Client: The target is the Like-Sm ribonucleoprotein core from Desulfurobacteriaceae: MKRYKTLEDAQIELIELLEEEGEFRGSIEELAERLSVKPENIKPLLQLMKSAGDIVYEEIEDELIIRPATFIPLLPPTPTEEQKEEIEKKLSEGYRLIASSYMGGVQSRELRQAMGKRIIVFFRNGSRLEGRLKGFDRFTLKMRNYRGNILVYKHAISTIVYKT

The starting design is a 75-residue minibinder: SREERVLIISMLPSGRVRIFRVRETIDERAGRVRVEAVVDGEPYEIDLKARPGQSMESLQREALDLLAEEVRERQ

Co-folded model of the target and the binder:
Amino acid sequence: MKRYKTLEDAQIELIELLEEEGEFRGSIEELAERLSVKPENIKPLLQLMKSAGDIVYEEIEDELIIRPATFIPLLPPTPTEEQKEEIEKKLSEGYRLIASSYMGGVQSRELRQAMGKRIIVFFRNGSRLEGRLKGFDRFTLKMRNYRGNILVYKHAISTIVYKT
Amino acid sequence: SREERVLIISMLPSGRVRIFRVRETIDERAGRVRVEAVVDGEPYEIDLKARPGQSMESLQREALDLLAEEVRERQ
Repeated sequence: MKRYKTLEDAQIELIELLEEEGEFRGSIEELAERLSVKPENIKPLLQLMKSAGDIVYEEIEDELIIRPATFIPLLPPTPTEEQKEEIEKKLSEGYRLIASSYMGGVQSRELRQAMGKRIIVFFRNGSRLEGRLKGFDRFTLKMRNYRGNILVYKHAISTIVYKT
Repeated sequence: SREERVLIISMLPSGRVRIFRVRETIDERAGRVRVEAVVDGEPYEIDLKARPGQSMESLQREALDLLAEEVRERQ
């Protein structure tokens, strides 16, 4: 009788809802109706999206409060254990750190200080990228290295380090 | 026309980081940009014509953003 969306489609709809409205406040049942998913799938969906760094949420009594991860600007990204070790080594070598806390939302003031310099970008998947910072805007970085031009969407970034 | 290559690094809705190469074909005289990528064996293409007054840099970025969004939607 009711038609339900896939979890992938529901994730996209929640991201779009948060981009348009800034947050969601309501019951699990209200969210399930908005996303066209079964109520029992709401918490697994939210846990998946939280672990992926897309959202943060709380449940207080019967009310869900869901926001984009941008509402945690002081929380560092969660680098892998291998990345933590490399980052610590770079810091001991005099590198400066730029953390990302909201889907790639590194602060412009810190990025401006790194303009034109060689940076190392650590991604959530454990990979890294080294190159010269050529530009940035609200959502992206533009870099260059021996592979050519690179457009990096900030939401993929865990941490950036650079040396003055 | 000229050809450029760009490496795109983006995050899928699932939270996975995706890295892929895009080939740009830029025709400044015609005011057109075509961007192409193959991601996990699936081809993607965006072909745009500049609006009046739109710079080629703006057109290239729009094409890249549209291609990256399509990859996010289908992956």

How does it sit?

Consultant: Every structure here, like every gain, loss or unchanged result, is computed rather than measured. The binder's first strand pairs with a target strand, Leu7 and Ile9 making backbone hydrogen bonds to target Asn149, Leu151 and Tyr153. Binder Ser10 and Met11 meet target His155, while Val17, on the second strand, rests against a target loop. From the binder's helix, Arg61 forms a salt bridge with target Asp137, and Asp65 hydrogen-bonds to target Tyr153.

Client: With that as the template, meaning the best design so far, what does Val17→Ala do?

Consultant: It is expected to reduce affinity. Valine touches target Arg124, Asn125 and Ala156, and with alanine no reliable complex emerges. A lone methyl may be too small for that patch.

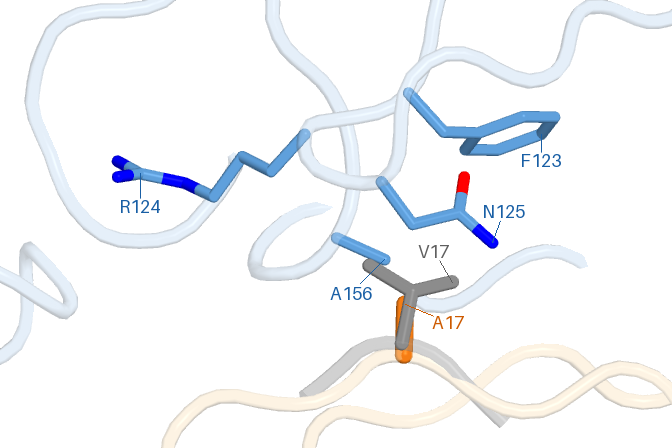
Val17→Ala beside target Arg124, Asn125 and Ala156, with the old side chain gray, the new one orange and target residues blue. In every panel, a dashed line is a polar contact in that particular model; the description keeps to bonds found in a majority of the models.

Client: And Ile8→Val, in the first strand?

Consultant: Predicted affinity is about the same, so the template stays. Either side chain lies against target Tyr153. The binder shifts, trading contacts: Val6 reaches target Leu151, Arg61 leaves it, and Val17 leaves target Ala156.

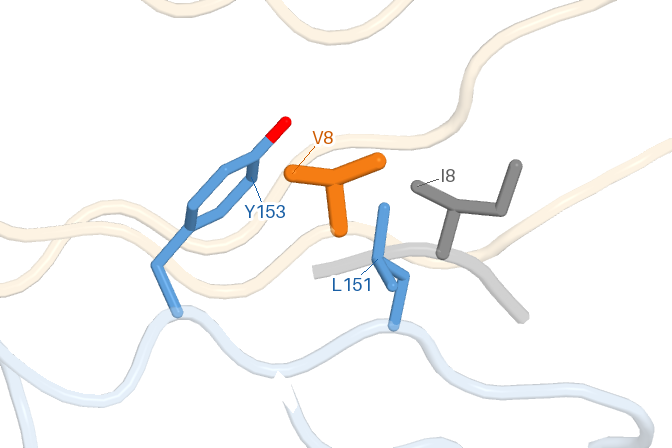
Ile8→Val near target Leu151 and Tyr153.

Client: What about Met11→Asn with Ser14→His?

Consultant: That is a poorer predicted binder, with no dependable placement. Met11 lies against target Arg124, His155 and Ala156, which short, polar asparagine may cover badly. Ser14, in a binder loop, has no stable contact, but its mutation could also contribute.

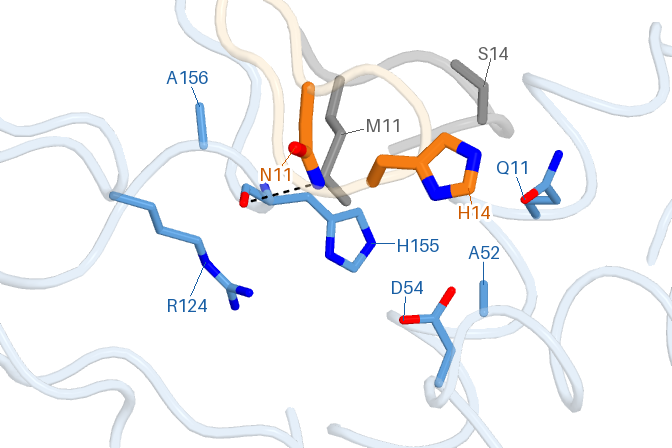
Met11→Asn and Ser14→His, with target Asp54, Arg124, His155 and Ala156.

Client: Met11→Gln with Pro13→Leu?

Consultant: The modelled interface deteriorates, and the binder's position becomes uncertain. Glutamine puts an amide where methionine offers nonpolar packing. Pro13 has no lasting target contact, though it may stiffen its loop, so either mutation could be responsible.

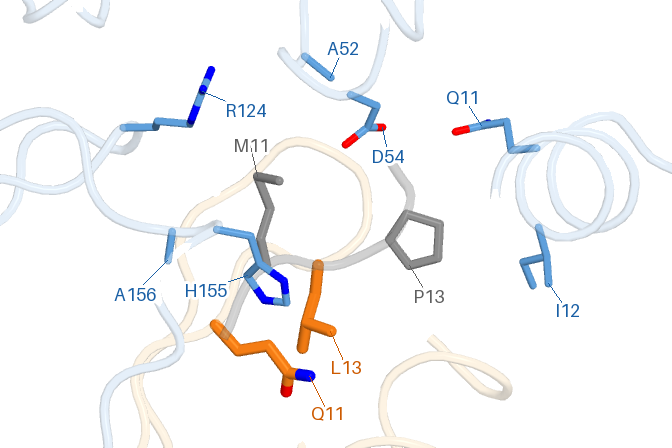
Met11→Gln and Pro13→Leu, with target Asp54, Arg124, His155 and Ala156.

Client: How do Ile9→Tyr and Arg61→Tyr fare?

Consultant: Together they are expected to reduce affinity, and no convincing complex forms. Ile9 fits against target Phe123 and Val152, where tyrosine may be too bulky. At binder position 61, tyrosine lacks the charge that pairs with target Asp137.

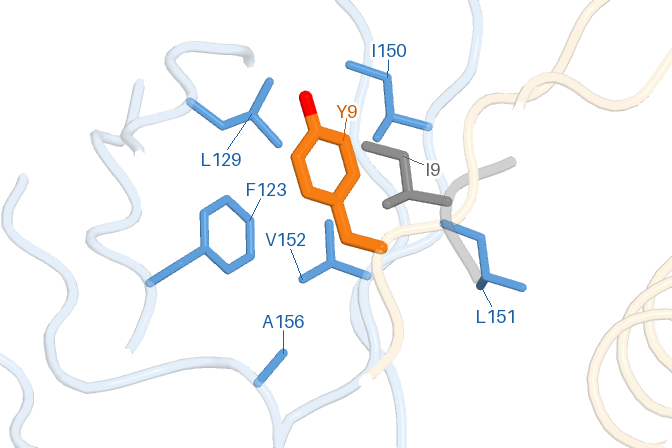
Ile9→Tyr among target Phe123, Leu129 and Val152.

Client: And Ile8→Phe with Val17→Tyr?

Consultant: This variant is a poorer predicted binder. Rings replace the compact side chains facing target Tyr153 and the target loop around Asn125. Crowding is plausible, but the placement is too uncertain to show it.

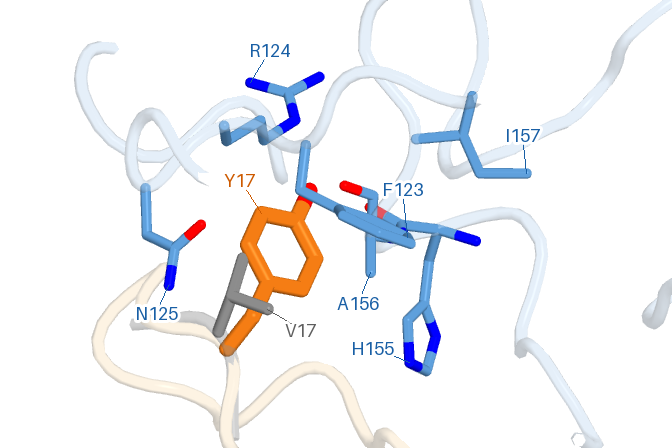
Val17→Tyr overlaid on the template's pose, near target Phe123, Arg124 and Asn125.

Client: What does Asp65→Glu do in the helix?

Consultant: The modelled interface deteriorates, leaving no trustworthy arrangement. Glutamate keeps the charge but adds a methylene, which suggests that the hydrogen bond to target Tyr153 depends on aspartate's particular reach.

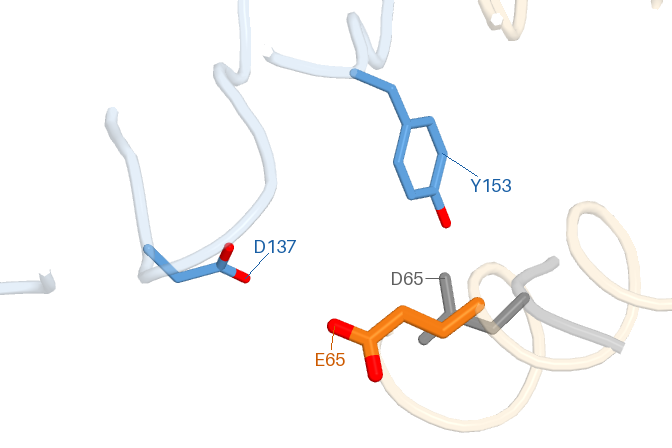
Asp65→Glu near target Asp137 and Tyr153.

Client: What about Arg21→Trp with Arg61→Lys?

Consultant: The pair is expected to enhance affinity greatly, and both enter the template. On the second strand, Arg21 sits near target Arg147, positive against positive. Tryptophan only grazes that residue, but probably relieves the repulsion. In the shifted pose, Lys61 keeps the salt bridge to target Asp137 and the packing against target Thr140 and Leu151, though not the hydrogen bond to Thr140. Neither mutation can be credited alone.

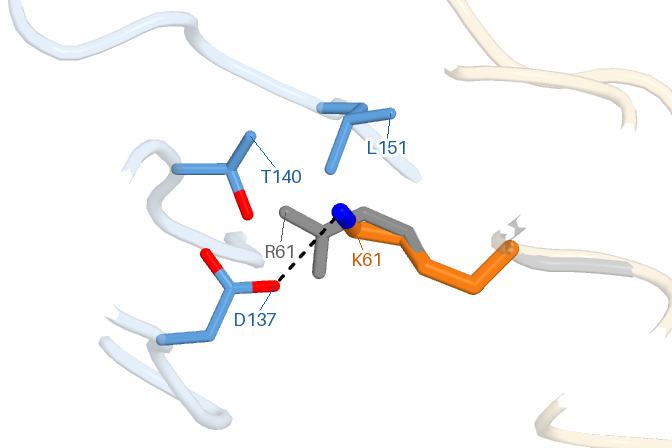
Arg61→Lys beside target Asp137, Thr140 and Leu151.

Client: And Asp40→Gly, in a binder loop?

Consultant: The modelled interface improves, so Gly40 is carried forward. The binder moves, but neither residue steadily touches the target, and the contacts do not explain the gain.

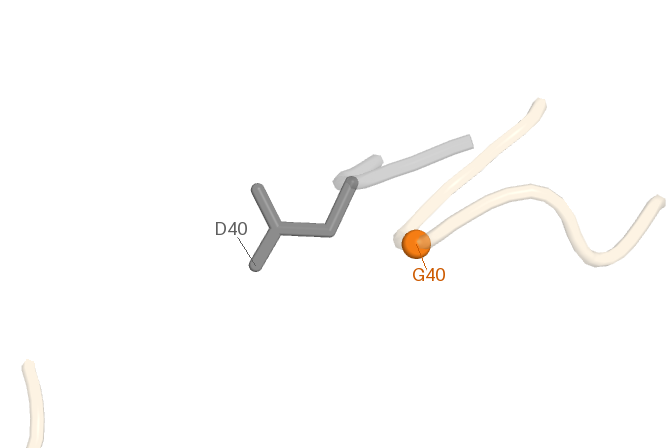
Asp40→Gly, with no target residue close enough to draw.

Client: How about Ser10→Val with Met11→Gln?

Consultant: That gives a poorer predicted binder than the template. Val10 touches target Tyr153 and His155 but lacks serine's hydrogen bond to the histidine. Gln11 keeps the backbone bond to His155 yet loses target Arg124. Either loss may matter, even though binder Val17 gains contact with target Ala156.

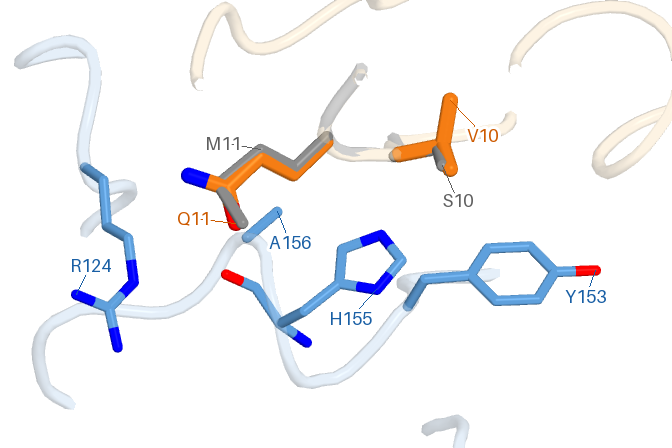
Ser10→Val and Met11→Gln, with target Arg124, Tyr153, His155 and Ala156.

Client: Met11→Leu with Lys61→Asn?

Consultant: The modelled interface deteriorates sharply, with no credible docking. Neutral asparagine cannot keep the salt bridge to target Asp137, and branched leucine may fit less well than flexible methionine beside target Arg124 and His155. Their effects cannot be separated.

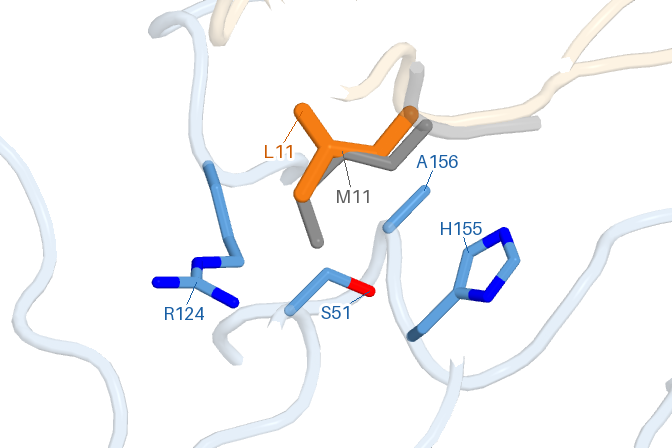
Met11→Leu overlaid on the template's pose, near target Arg124, His155 and Ala156.

Client: What happens with Ile8→Val and Arg18→Val?

Consultant: They make a better predicted binder, which becomes the template. Val8 still meets target Tyr153, while binder position 18, on the second strand, has no stable contact before or after. The pose shifts and Lys61 leaves target Leu151, so the contacts offer no clear explanation. The earlier neutral trial of Ile8→Val hints at a role for Val18, but used a different template.

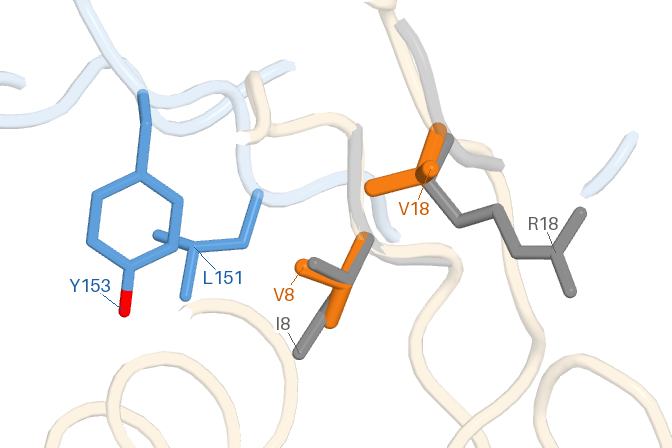
Ile8→Val and Arg18→Val, with target Leu151 and Tyr153.

Client: And Met11→Arg with Arg72→Tyr?

Consultant: These are expected to reduce affinity greatly. Arg11 hydrogen-bonds to target His155, but brings a positive charge close to target Arg124, where methionine supplies packing. On the binder's helix, Tyr72 touches His155 just as Arg72 does. Repulsion is a likely cause, though the trial does not isolate it.

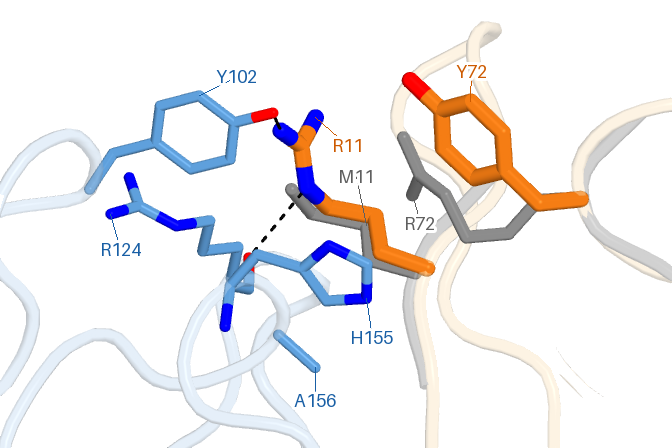
Met11→Arg and Arg72→Tyr, with target Arg124, His155 and Ala156.

Client: What about Val8→Arg with Asp65→Tyr?

Consultant: It is a far poorer predicted binder, without a reliable pose. Both original residues meet target Tyr153, one by packing and one by hydrogen bonding. Two large replacements may overcrowd that ring.

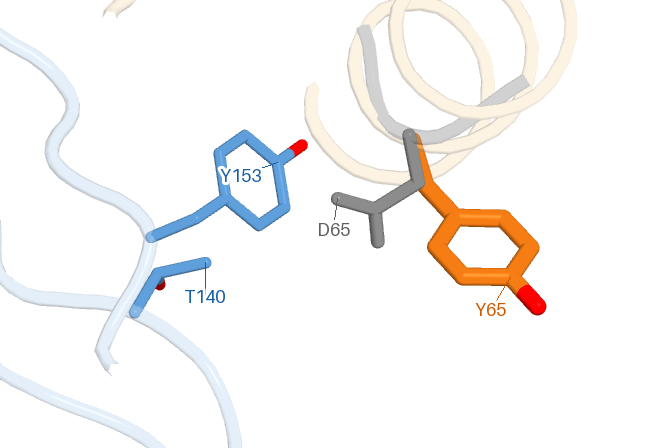
Asp65→Tyr overlaid on the template's pose, near target Thr140 and Tyr153.

Client: Ile9→Val with Val17→Tyr?

Consultant: The modelled interface deteriorates. Val9 retains the strand pairing and its contacts with target Phe123 and Val152. Where Val17 touches only target Asn125, tyrosine also reaches Phe123 and Ala156 and hydrogen-bonds to the target backbone at Arg124 and Ala156. Those added contacts leave the decline unexplained; the smaller Val9 may fill its space less well, or tyrosine may fit with strain.

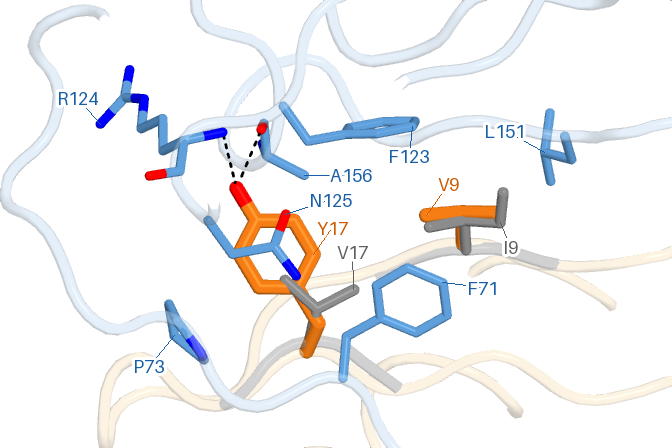
Ile9→Val and Val17→Tyr, with target Phe123, Arg124, Asn125 and Ala156.

Client: What does Asp65→Val do alone?

Consultant: It is expected to reduce affinity substantially. Valine cannot hydrogen-bond to target Tyr153 and scarcely reaches it. Binder Met11 also loses target Arg124, although Lys61 gains a hydrogen bond to target Thr140. This supports a need for a well-placed polar group at position 65.

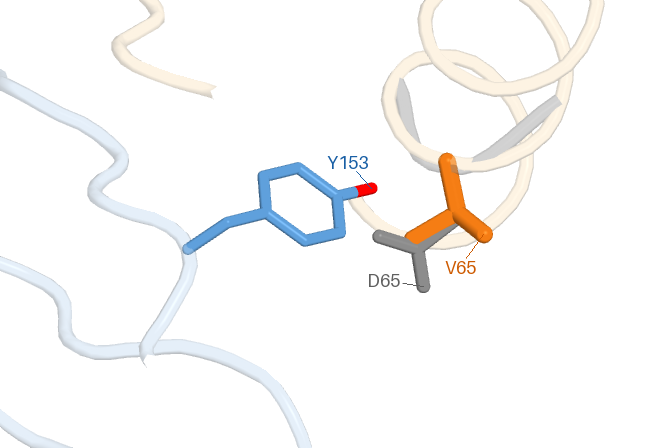
Asp65→Val beside target Tyr153.

Client: And Ile9→Leu?

Consultant: The result is a poorer predicted binder. Leucine keeps the same backbone bonds and the same partners, target Phe123 and Val152, so the contacts give no reason. Isoleucine's branching near the backbone generally suits strands, and its shape may fit better here.

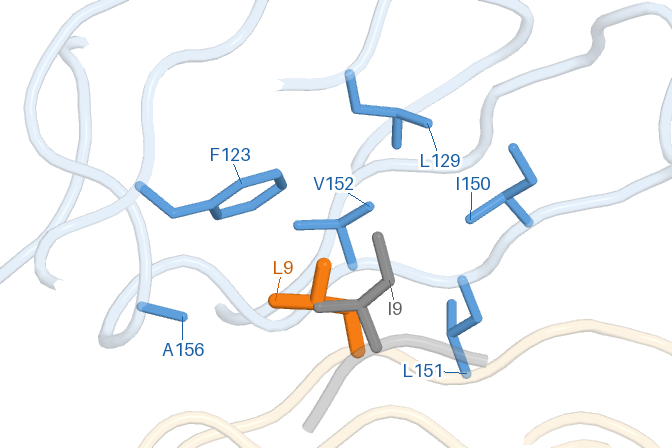
Ile9→Leu among target Phe123, Leu129 and Val152.

Client: How about Val17→Asn with Asp65→Tyr?

Consultant: The modelled interface deteriorates severely, and the binder has no settled position. Asparagine replaces a nonpolar contact with target Asn125, while tyrosine removes the carboxylate that bonds to target Tyr153. The latter fits the other losses at binder position 65, but both may contribute.

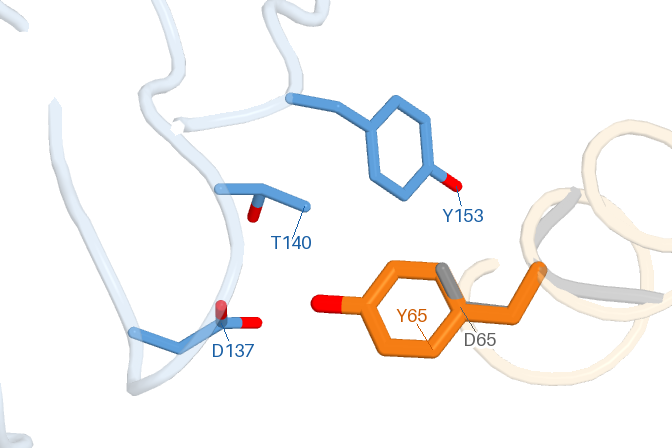
Asp65→Tyr overlaid on the template's pose, near target Asp137, Thr140 and Tyr153.

Client: Which design ranks highest overall?

Consultant: The one carrying Ile8→Val, Arg18→Val, Arg21→Trp, Asp40→Gly and Arg61→Lys: SREERVLVISMLPSGRVVIFWVRETIDERAGRVRVEAVVGGEPYEIDLKARPGQSMESLQKEALDLLAEEVRERQ

It is a far better predicted binder than the start, with a confidently modelled interface. The strand pairing persists, Trp21 rests against target Arg147, binder Glu57 forms a salt bridge with target Lys142, and binder Arg72 touches target His155.

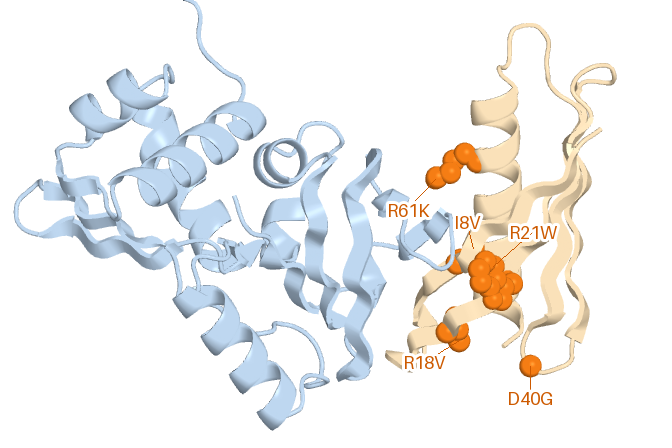
The whole final complex, with the target pale blue, the binder pale orange and side chains that differ from the start as orange spheres.

Client: So what does this target want from a binder?

Consultant: The predictions favor a strand paired through binder Leu7 and Ile9, with isoleucine against target Phe123 and Val152, and valine or isoleucine at binder position 8 against target Tyr153. Nearby they favor Ser10's hydroxyl for target His155, flexible, uncharged Met11 beside target Arg124, and compact Val17 at target Asn125. On the binder's helix, they favor a positive residue at 61 for target Asp137 and specifically aspartate at 65 for target Tyr153.

They count against lengthening Asp65 or making it nonpolar, shrinking Val17 to alanine, and swapping Ile9 for leucine. More tentatively, since the evidence comes from paired mutations, they suggest avoiding aromatic rings at binder positions 8, 9 and 17, polar replacements for Met11, and positive charges facing target Arg124 or Arg147.